The target is a transferrin-binding protein B C-lobe/N-lobe beta barrel domain-containing protein from Alphaproteobacteria.

Target sequence: MKYIRNIFITLALSLFIIGPTLSAEKAVGYFGWHATGKFHPMGEGAGWWSGEFSGSFESDAGDGGLFHKMSVRCPAWQKFNFVEGTYEAAGVCYGKDLDGDEVYFEWGDFAGKIGQPDKGTFSYTGGTGKYEGMSGSGGYFIGHTVTNWSDGSAGGYATWNK

Starting minibinder sequence: SELRRKQIRDLERAERFMADTAAEYDELARLAARGEAPGTPEEAARELHSLKNLYEILETYYLSLLDIYLAS

The two are predicted to dock like this:
């Protein structure tokens, strides 16, 4: 990266780094996403982002199973606190799989330090076909940003477990 | 004006965060290259990645503040 400015270390982040032992070993599925949206500074070190995380689910259920080869769109907001270096986020998602069956859910409880992986929870709000009647708490997910693109969009993934 | 003072305060705060984050990244990168970083090599790599992400988000924030300041 030829635009690297002097970057050093003083943050005490070791406790949060230990947290990744929760993620990949027990994941039931994977969400590869691309995020687009708009950032709004709000004064006094606050920021607001609204946009969408969109991509695909793959799950260990395989072909014909739940949440596998599913196209997913997740409208979302993020609130940033640049004084404390923290953020929170929440949103909804809707997905459609190869059979045309749909699922709807909301997600939140997603907060932490800016730039680090974070854990959230999600709850089903409905569906069709295979997902008909789905409701209530679904499980948790861990979100990761892989890169921030030069046009202001971002790419990453989440692992989710029910 | 009061508005200009608040804008300058936000810009200065963002600059300080960026500088501190950059300083932290370079020091951890130096230690990791020497095998002296805290934790495992994998933990150090994840922390370097997190600091890079933080820096890039702070950069977006700073540039957004600067655009508003220059337009006002």
């Amino acid at each position: 990266m030829k635009y690297i400015r002097n970057i050093f270390i003083t943050l005490a982040l070791s406790l949060f780094i230990i947290g990744p032992t929760l993620s990949a070993e027990k994941a039931v599925g994977y969400f590869g996403w691309h995020a687009t949206g708009k950032f709004h500074p709000m004064g006094e070190g606050a920021g607001w982002w609204s946009g969408e995380f969109s991509g695909s689910f793959e799950s260990d259920a395989g072909d014909g199973g739940l949440f596998h080869k599913m196209s997913v769109r997740c409208p979302a907001w993020q609130k940033f606190n640049f004084v404390e270096g923290t953020y929170e986020a929440a949103g909804v998602c809707y997905g459609k799989d190869l059979d045309g069956d749909e699922v709807y859910f909301e997600w939140g409880d997603f907060a932490g330090k800016i730039g680090q992986p974070d854990k959230g929870t999600f709850s089903y709000t409905g569906g069709t076909g295979k997902y008909e009647g789905m409701s209530g708490s679904g499980g948790y997910f861990i979100g990761h940003t892989v890169t921030n693109w030069s046009d202001g969009s971002a790419g990453g993934y989440a692992t989710w477990n029910k | 004006s009061e508005l200009r003072r608040k804008q300058i305060r936000d810009l200065e705060r963002a600059e300080r965060f960026m500088a501190d984050t950059a300083a932290e990244y370079d020091e951890l990168a130096r230690l990791a290259a020497r095998g002296e970083a805290p934790g495992t090599p994998e933990e150090a790599a994840r922390e370097l990645h997190s600091l890079k992400n933080l820096y890039e988000i702070l950069e977006t924030y700073y540039l957004s503040l600067l655009d508003i300041y220059l337009a006002s």

All structures and effects on binding described here are computed predictions, presumably reasonable but never measured.

The first mutant, S50->T, appears in the model to have no real effect on binding. On the binder's second helix, serine rests against target Q116; threonine, a methyl group larger, also reaches target G115 as the pose shifts. The added contact brings no evident benefit, and the starting design remains the current lead.

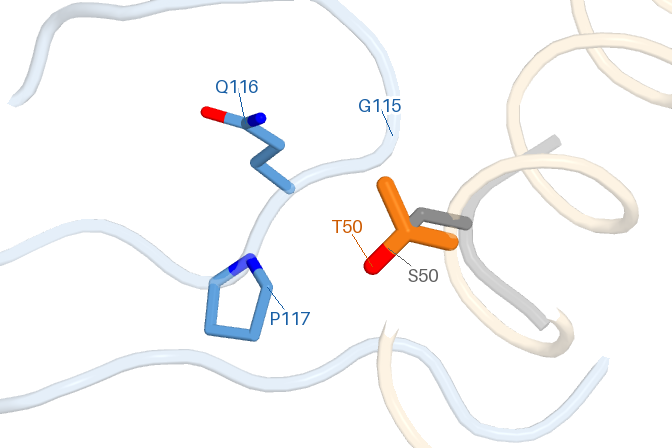
S50->T beside target G115, Q116 and P117, with the old side chain in gray, the new one in orange and target residues in blue. Each close-up shows one of several predicted models, with close polar atoms joined by dashes; the text goes by what most predictions agree on, which may be fewer bonds.

If the binder undergoes E47->M, its complex is predicted to form more readily. The glutamate on helix 2 only grazes target Q116, whereas methionine settles against target L15, a plausible hydrophobic match. Binder P38 also meets target F16, although binder Y61 loses its hydrogen bond to the backbone of target G45. M47 is carried forward.

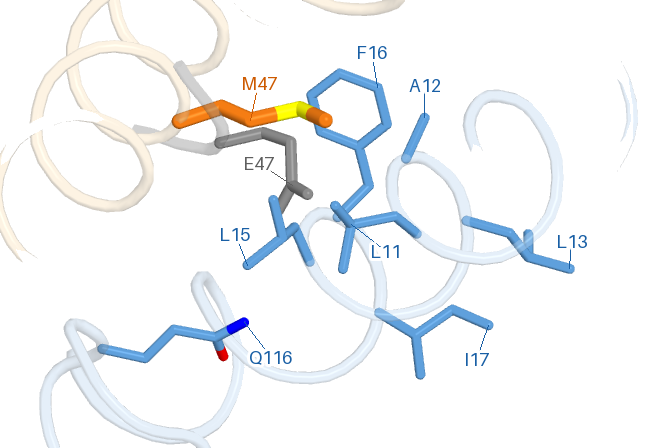
E47->M with target L15, F16, Q116 and nearby residues.

Y61->M against the current lead gives a large predicted advantage to the lead. The tyrosine on helix 2 lies against target F39, P41 and F82, and with methionine the binder cannot be placed reliably. A slender, flexible chain probably cannot replace a broad ring among these cyclic side chains.

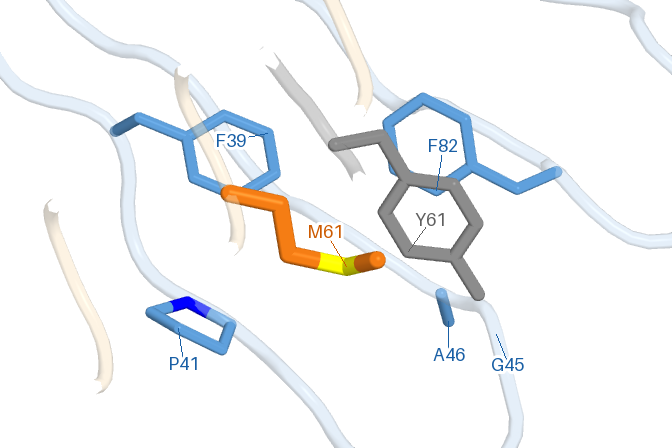
Y61->M among target F39, P41, G45, A46 and F82.

E24->V seems to diminish predicted affinity sharply. This helix 1 position trades contact with target L11 for I9, and the binder moves. Its R13 leaves target V83, while its N53 exchanges a hydrogen bond to the target G115 backbone for one to N148. Valine's poor fit to helices may contribute, but the contacts do not explain so large a loss.

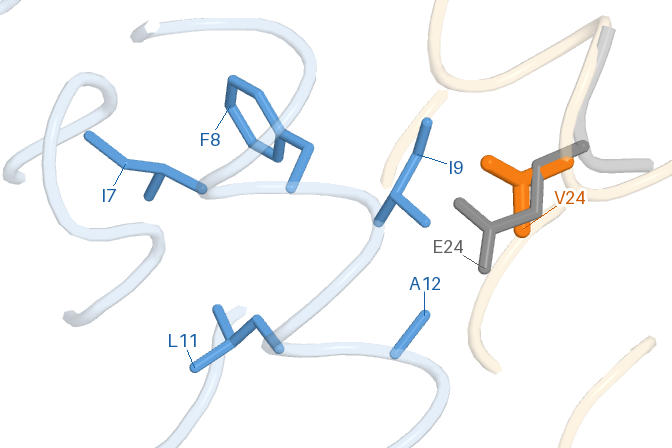
E24->V near target F8, I9 and L11.

In modelled binding, the P38->L mutant is impaired. Proline in the binder's loop touches target F16, while leucine finds no lasting partner. In the altered pose, binder F17 gains target I4, but binder D10 and H49 lose hydrogen bonds to the target backbone at E44 and V146. Proline's rigidity may help position the helices.

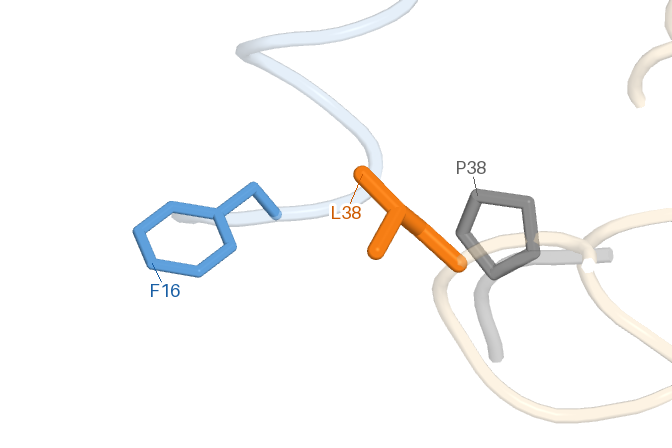
P38->L beside target F16.

If L65->F is engineered into the binder, the target is expected to find it a much looser partner. Leucine on helix 2 contacts target P41, and phenylalanine extends to G43 as well. However, the pose changes, and binder H49 and N53 lose hydrogen bonds to the target backbone at V146 and T145. The bulkier ring may lever the helix away from that strand.

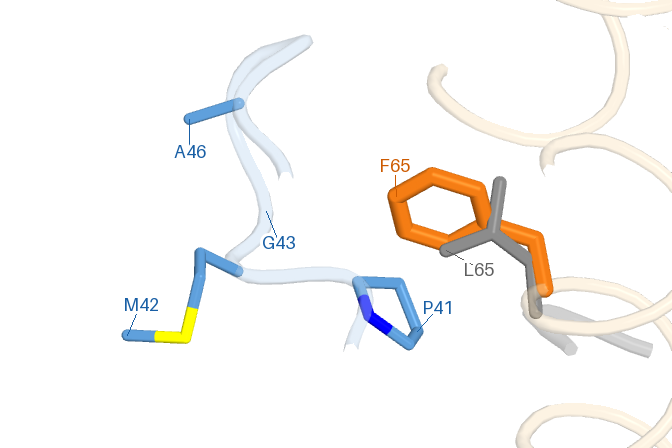
L65->F near target P41, M42, G43 and A46.

E24->Y with P38->W appears to impair predicted binding severely. In the current lead, these helix 1 and loop positions touch target L11 and F16, respectively; with large aromatics at both, no dependable binding arrangement emerges. The blame cannot be assigned, though each position has already responded poorly to a separate substitution.

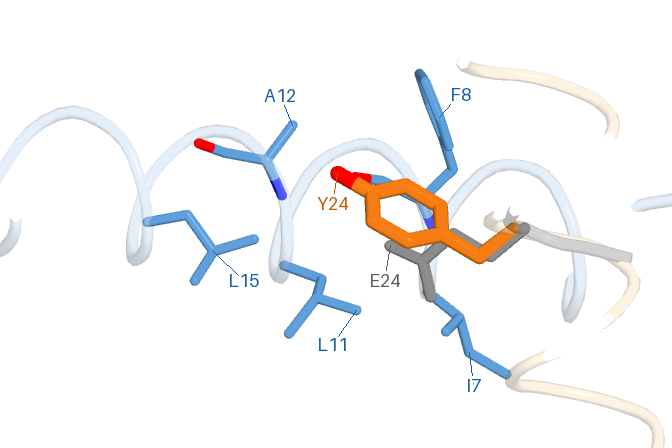
E24->Y near target F8, L11 and L15, with the mutant laid onto the earlier design's pose.

With L54->K, the complex is expected to form about as readily as before. Both side chains reach from helix 2 to target I114, lysine presumably through its hydrocarbon stem. As the binder repositions, its K6 gains a salt bridge to target E44 while its D10 loses the hydrogen bond to that residue's backbone. These and other exchanges may cancel out, and the current lead keeps L54.

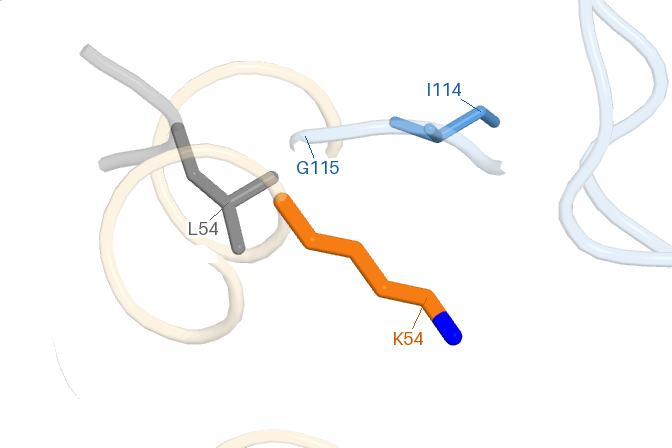
L54->K beside target I114 and G115.

Comparing R13->Q with the current lead, the predicted advantage goes to the mutant. Arginine on helix 1 leans on target V83, whereas glutamine hydrogen-bonds to the backbone of target G45. The pose adjusts so that binder Y61 regains its own bond to G45 and binder N53 bonds to target N148, though binder E56 loses its bond to the N148 backbone. A neutral amide seems well suited to the exposed backbone of the G45 loop, and Q13 is retained.

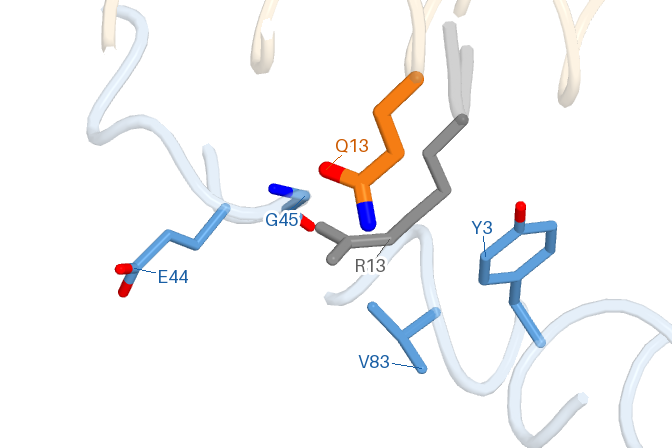
R13->Q with target Y3, E44, G45 and V83.

R46->E together with L54->K seems to enhance predicted affinity. On helix 2, arginine only brushes target I18 and glutamate has no persistent partner, while lysine preserves the contact with target I114. The pose shifts and binder M47 leaves target L15, so the contacts offer no clear explanation. The earlier tie for L54->K suggests a role for E46, but that comparison predates Q13. Both substitutions join the current lead.

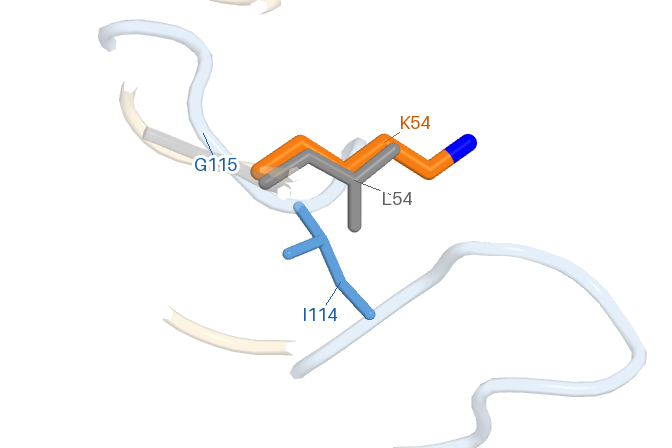
L54->K, as part of the double mutant, beside target I114 and G115.

For the mutant combining D10->Y and K54->V, computed binding is greatly impaired. Aspartate on helix 1 touches target G43 and accepts a hydrogen bond from the E44 backbone; tyrosine touches both residues but makes no such bond. Valine keeps target I114 and adds F8, while the displaced binder loses contacts from its F17 to target V83 and its S50 to target Q116. The lost hydrogen bond may matter, but neither substitution is tested alone.

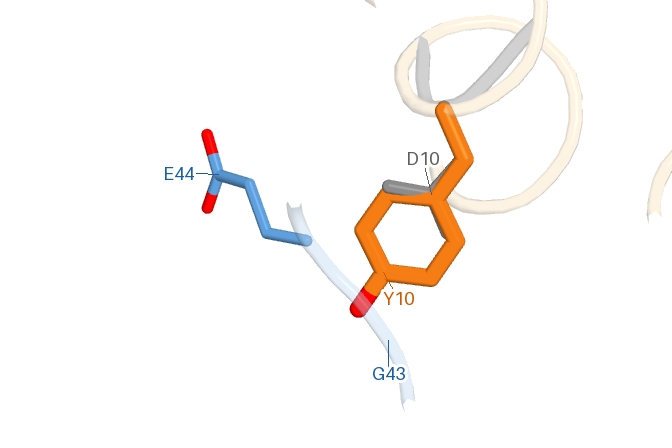
D10->Y beside target G43 and E44, with the old binder laid onto the new pose.

Building in Q13->H is predicted to give the target a looser partner. Histidine gives up glutamine's hydrogen bond to the target G45 backbone without finding a stable replacement, and binder K6 slips off target E44 as the pose changes. The shorter, stiffer side chain probably cannot put a polar group where glutamine does.

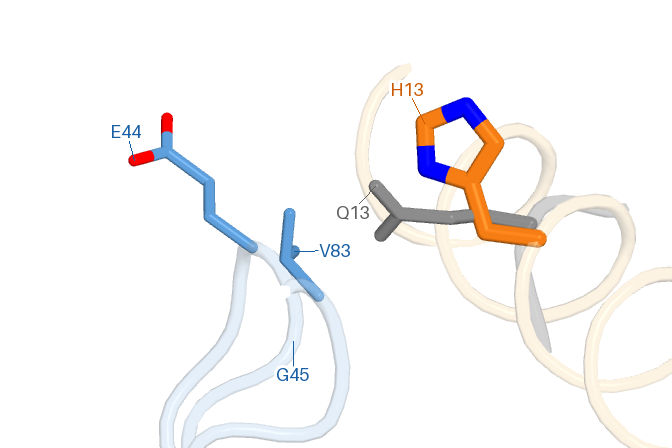
Q13->H near target E44, G45 and V83.

E43->L with S64->V appears to weaken modelled binding. Both lie on helix 2, where position 43 makes no consistent target contact in either form. Valine adds target F39 to serine's contact with P41, yet binder D10 loses its hold on target G43 and E44, even as binder K6 forms a salt bridge with E44. The loss at that loop may outweigh the extra packing, though either substitution could be responsible.

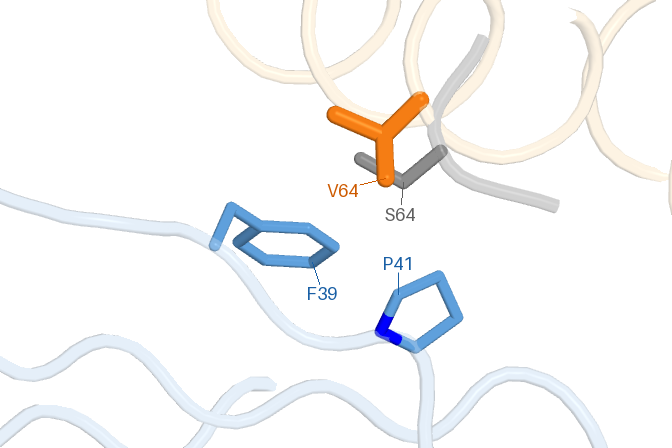
S64->V beside target F39 and P41.

If the binder takes on E56->Q and S64->L, the complex is predicted to form about as readily. Glutamine on helix 2 keeps glutamate's packing and hydrogen bond with target N148, suggesting that the charge is dispensable. Leucine reaches target F39 as well as P41, but binder I68 loses P41, so packing seems merely redistributed. The current lead stands.

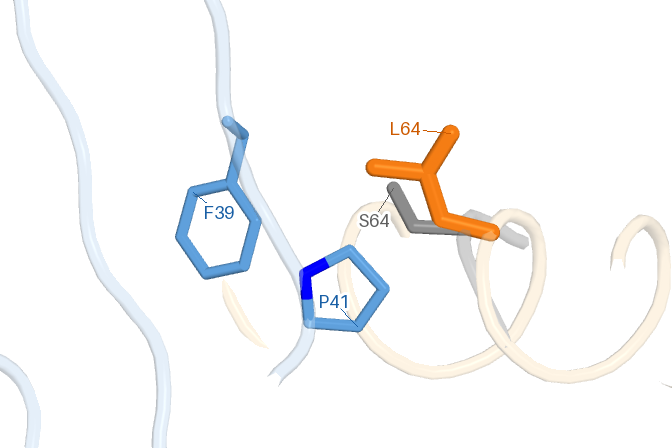
S64->L beside target F39 and P41.

Between H49->W plus S64->V and the current lead, the prediction favors the lead. Histidine on helix 2 hydrogen-bonds to the backbone of target T145 and V146, which tryptophan scarcely contacts. Valine again adds target F39, and binder D10 again loses target G43 and E44, this time in a shifted pose. Losing histidine's bonds is a plausible cost, but S64->V appears in both weakened pairs and may share the blame.

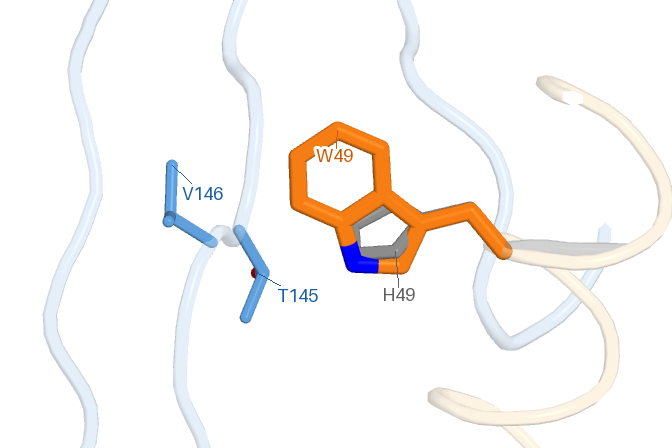
H49->W beside target T145 and V146, with the old binder laid onto the new pose.

F17->K with N53->H seems to reduce computed affinity greatly. Phenylalanine on helix 1 covers target F82 and V83, whereas lysine offers only a hydrogen bond to the F82 backbone. On helix 2, histidine keeps asparagine's packing and its bond to target N148 but loses the bond to the T145 backbone. Binder D10 also disengages from target G43 and E44. Lost hydrophobic cover and lost backbone bonding could both contribute.

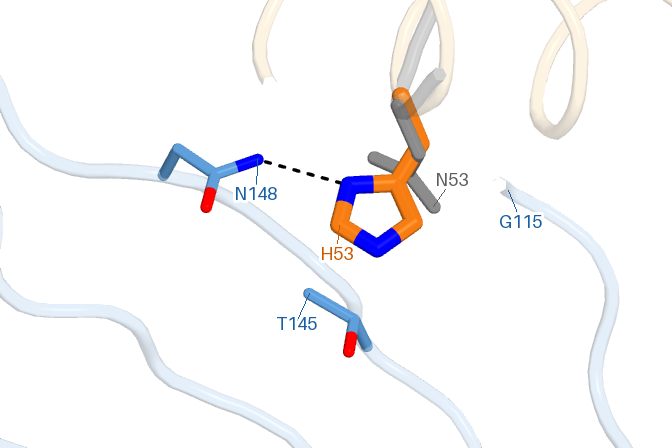
N53->H with target G115, T145 and N148.

The best design overall carries R13->Q, R46->E, E47->M and L54->K. It is predicted to bind far better than the start, and its interface is modelled with confidence.

Final sequence: SELRRKQIRDLEQAERFMADTAAEYDELARLAARGEAPGTPEEAAEMLHSLKNKYEILETYYLSLLDIYLAS

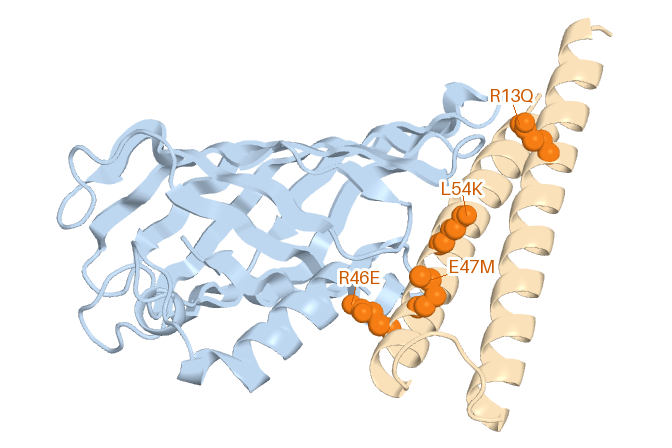
The final complex, with the target in pale blue, the binder in pale orange and side chains that differ from the start as orange spheres.

The predictions favor a binder that covers the target's hydrophobic surface at F39, P41, F80, F82, V83 and I114. An aromatic Y61 has the clearest support, with binder F17, I57, L58, T60, L65 and I68 completing the packing. Position 65 does better with leucine than phenylalanine, while position 54 accepts leucine or lysine.

Around that surface, the models favor polar side chains that reach the target's backbone: binder D10 to target E44, Q13 to G45, S50 to G115, H49 to T145 and V146, and N53 to T145. Binder position 56 can bond to target N148 as either an acid or an amide. The evidence for D10, H49, N53, E56 and F17 comes from paired substitutions and is less certain. Binder E24, P38, E46 and M47 are also worth keeping, although none holds a steady target contact in the final model.

The predictions argue against replacing backbone-bonding residues with bulkier rings, giving up the aromatics at binder positions 17 and 61, or adding packing near target P41 at the expense of hydrogen bonds elsewhere.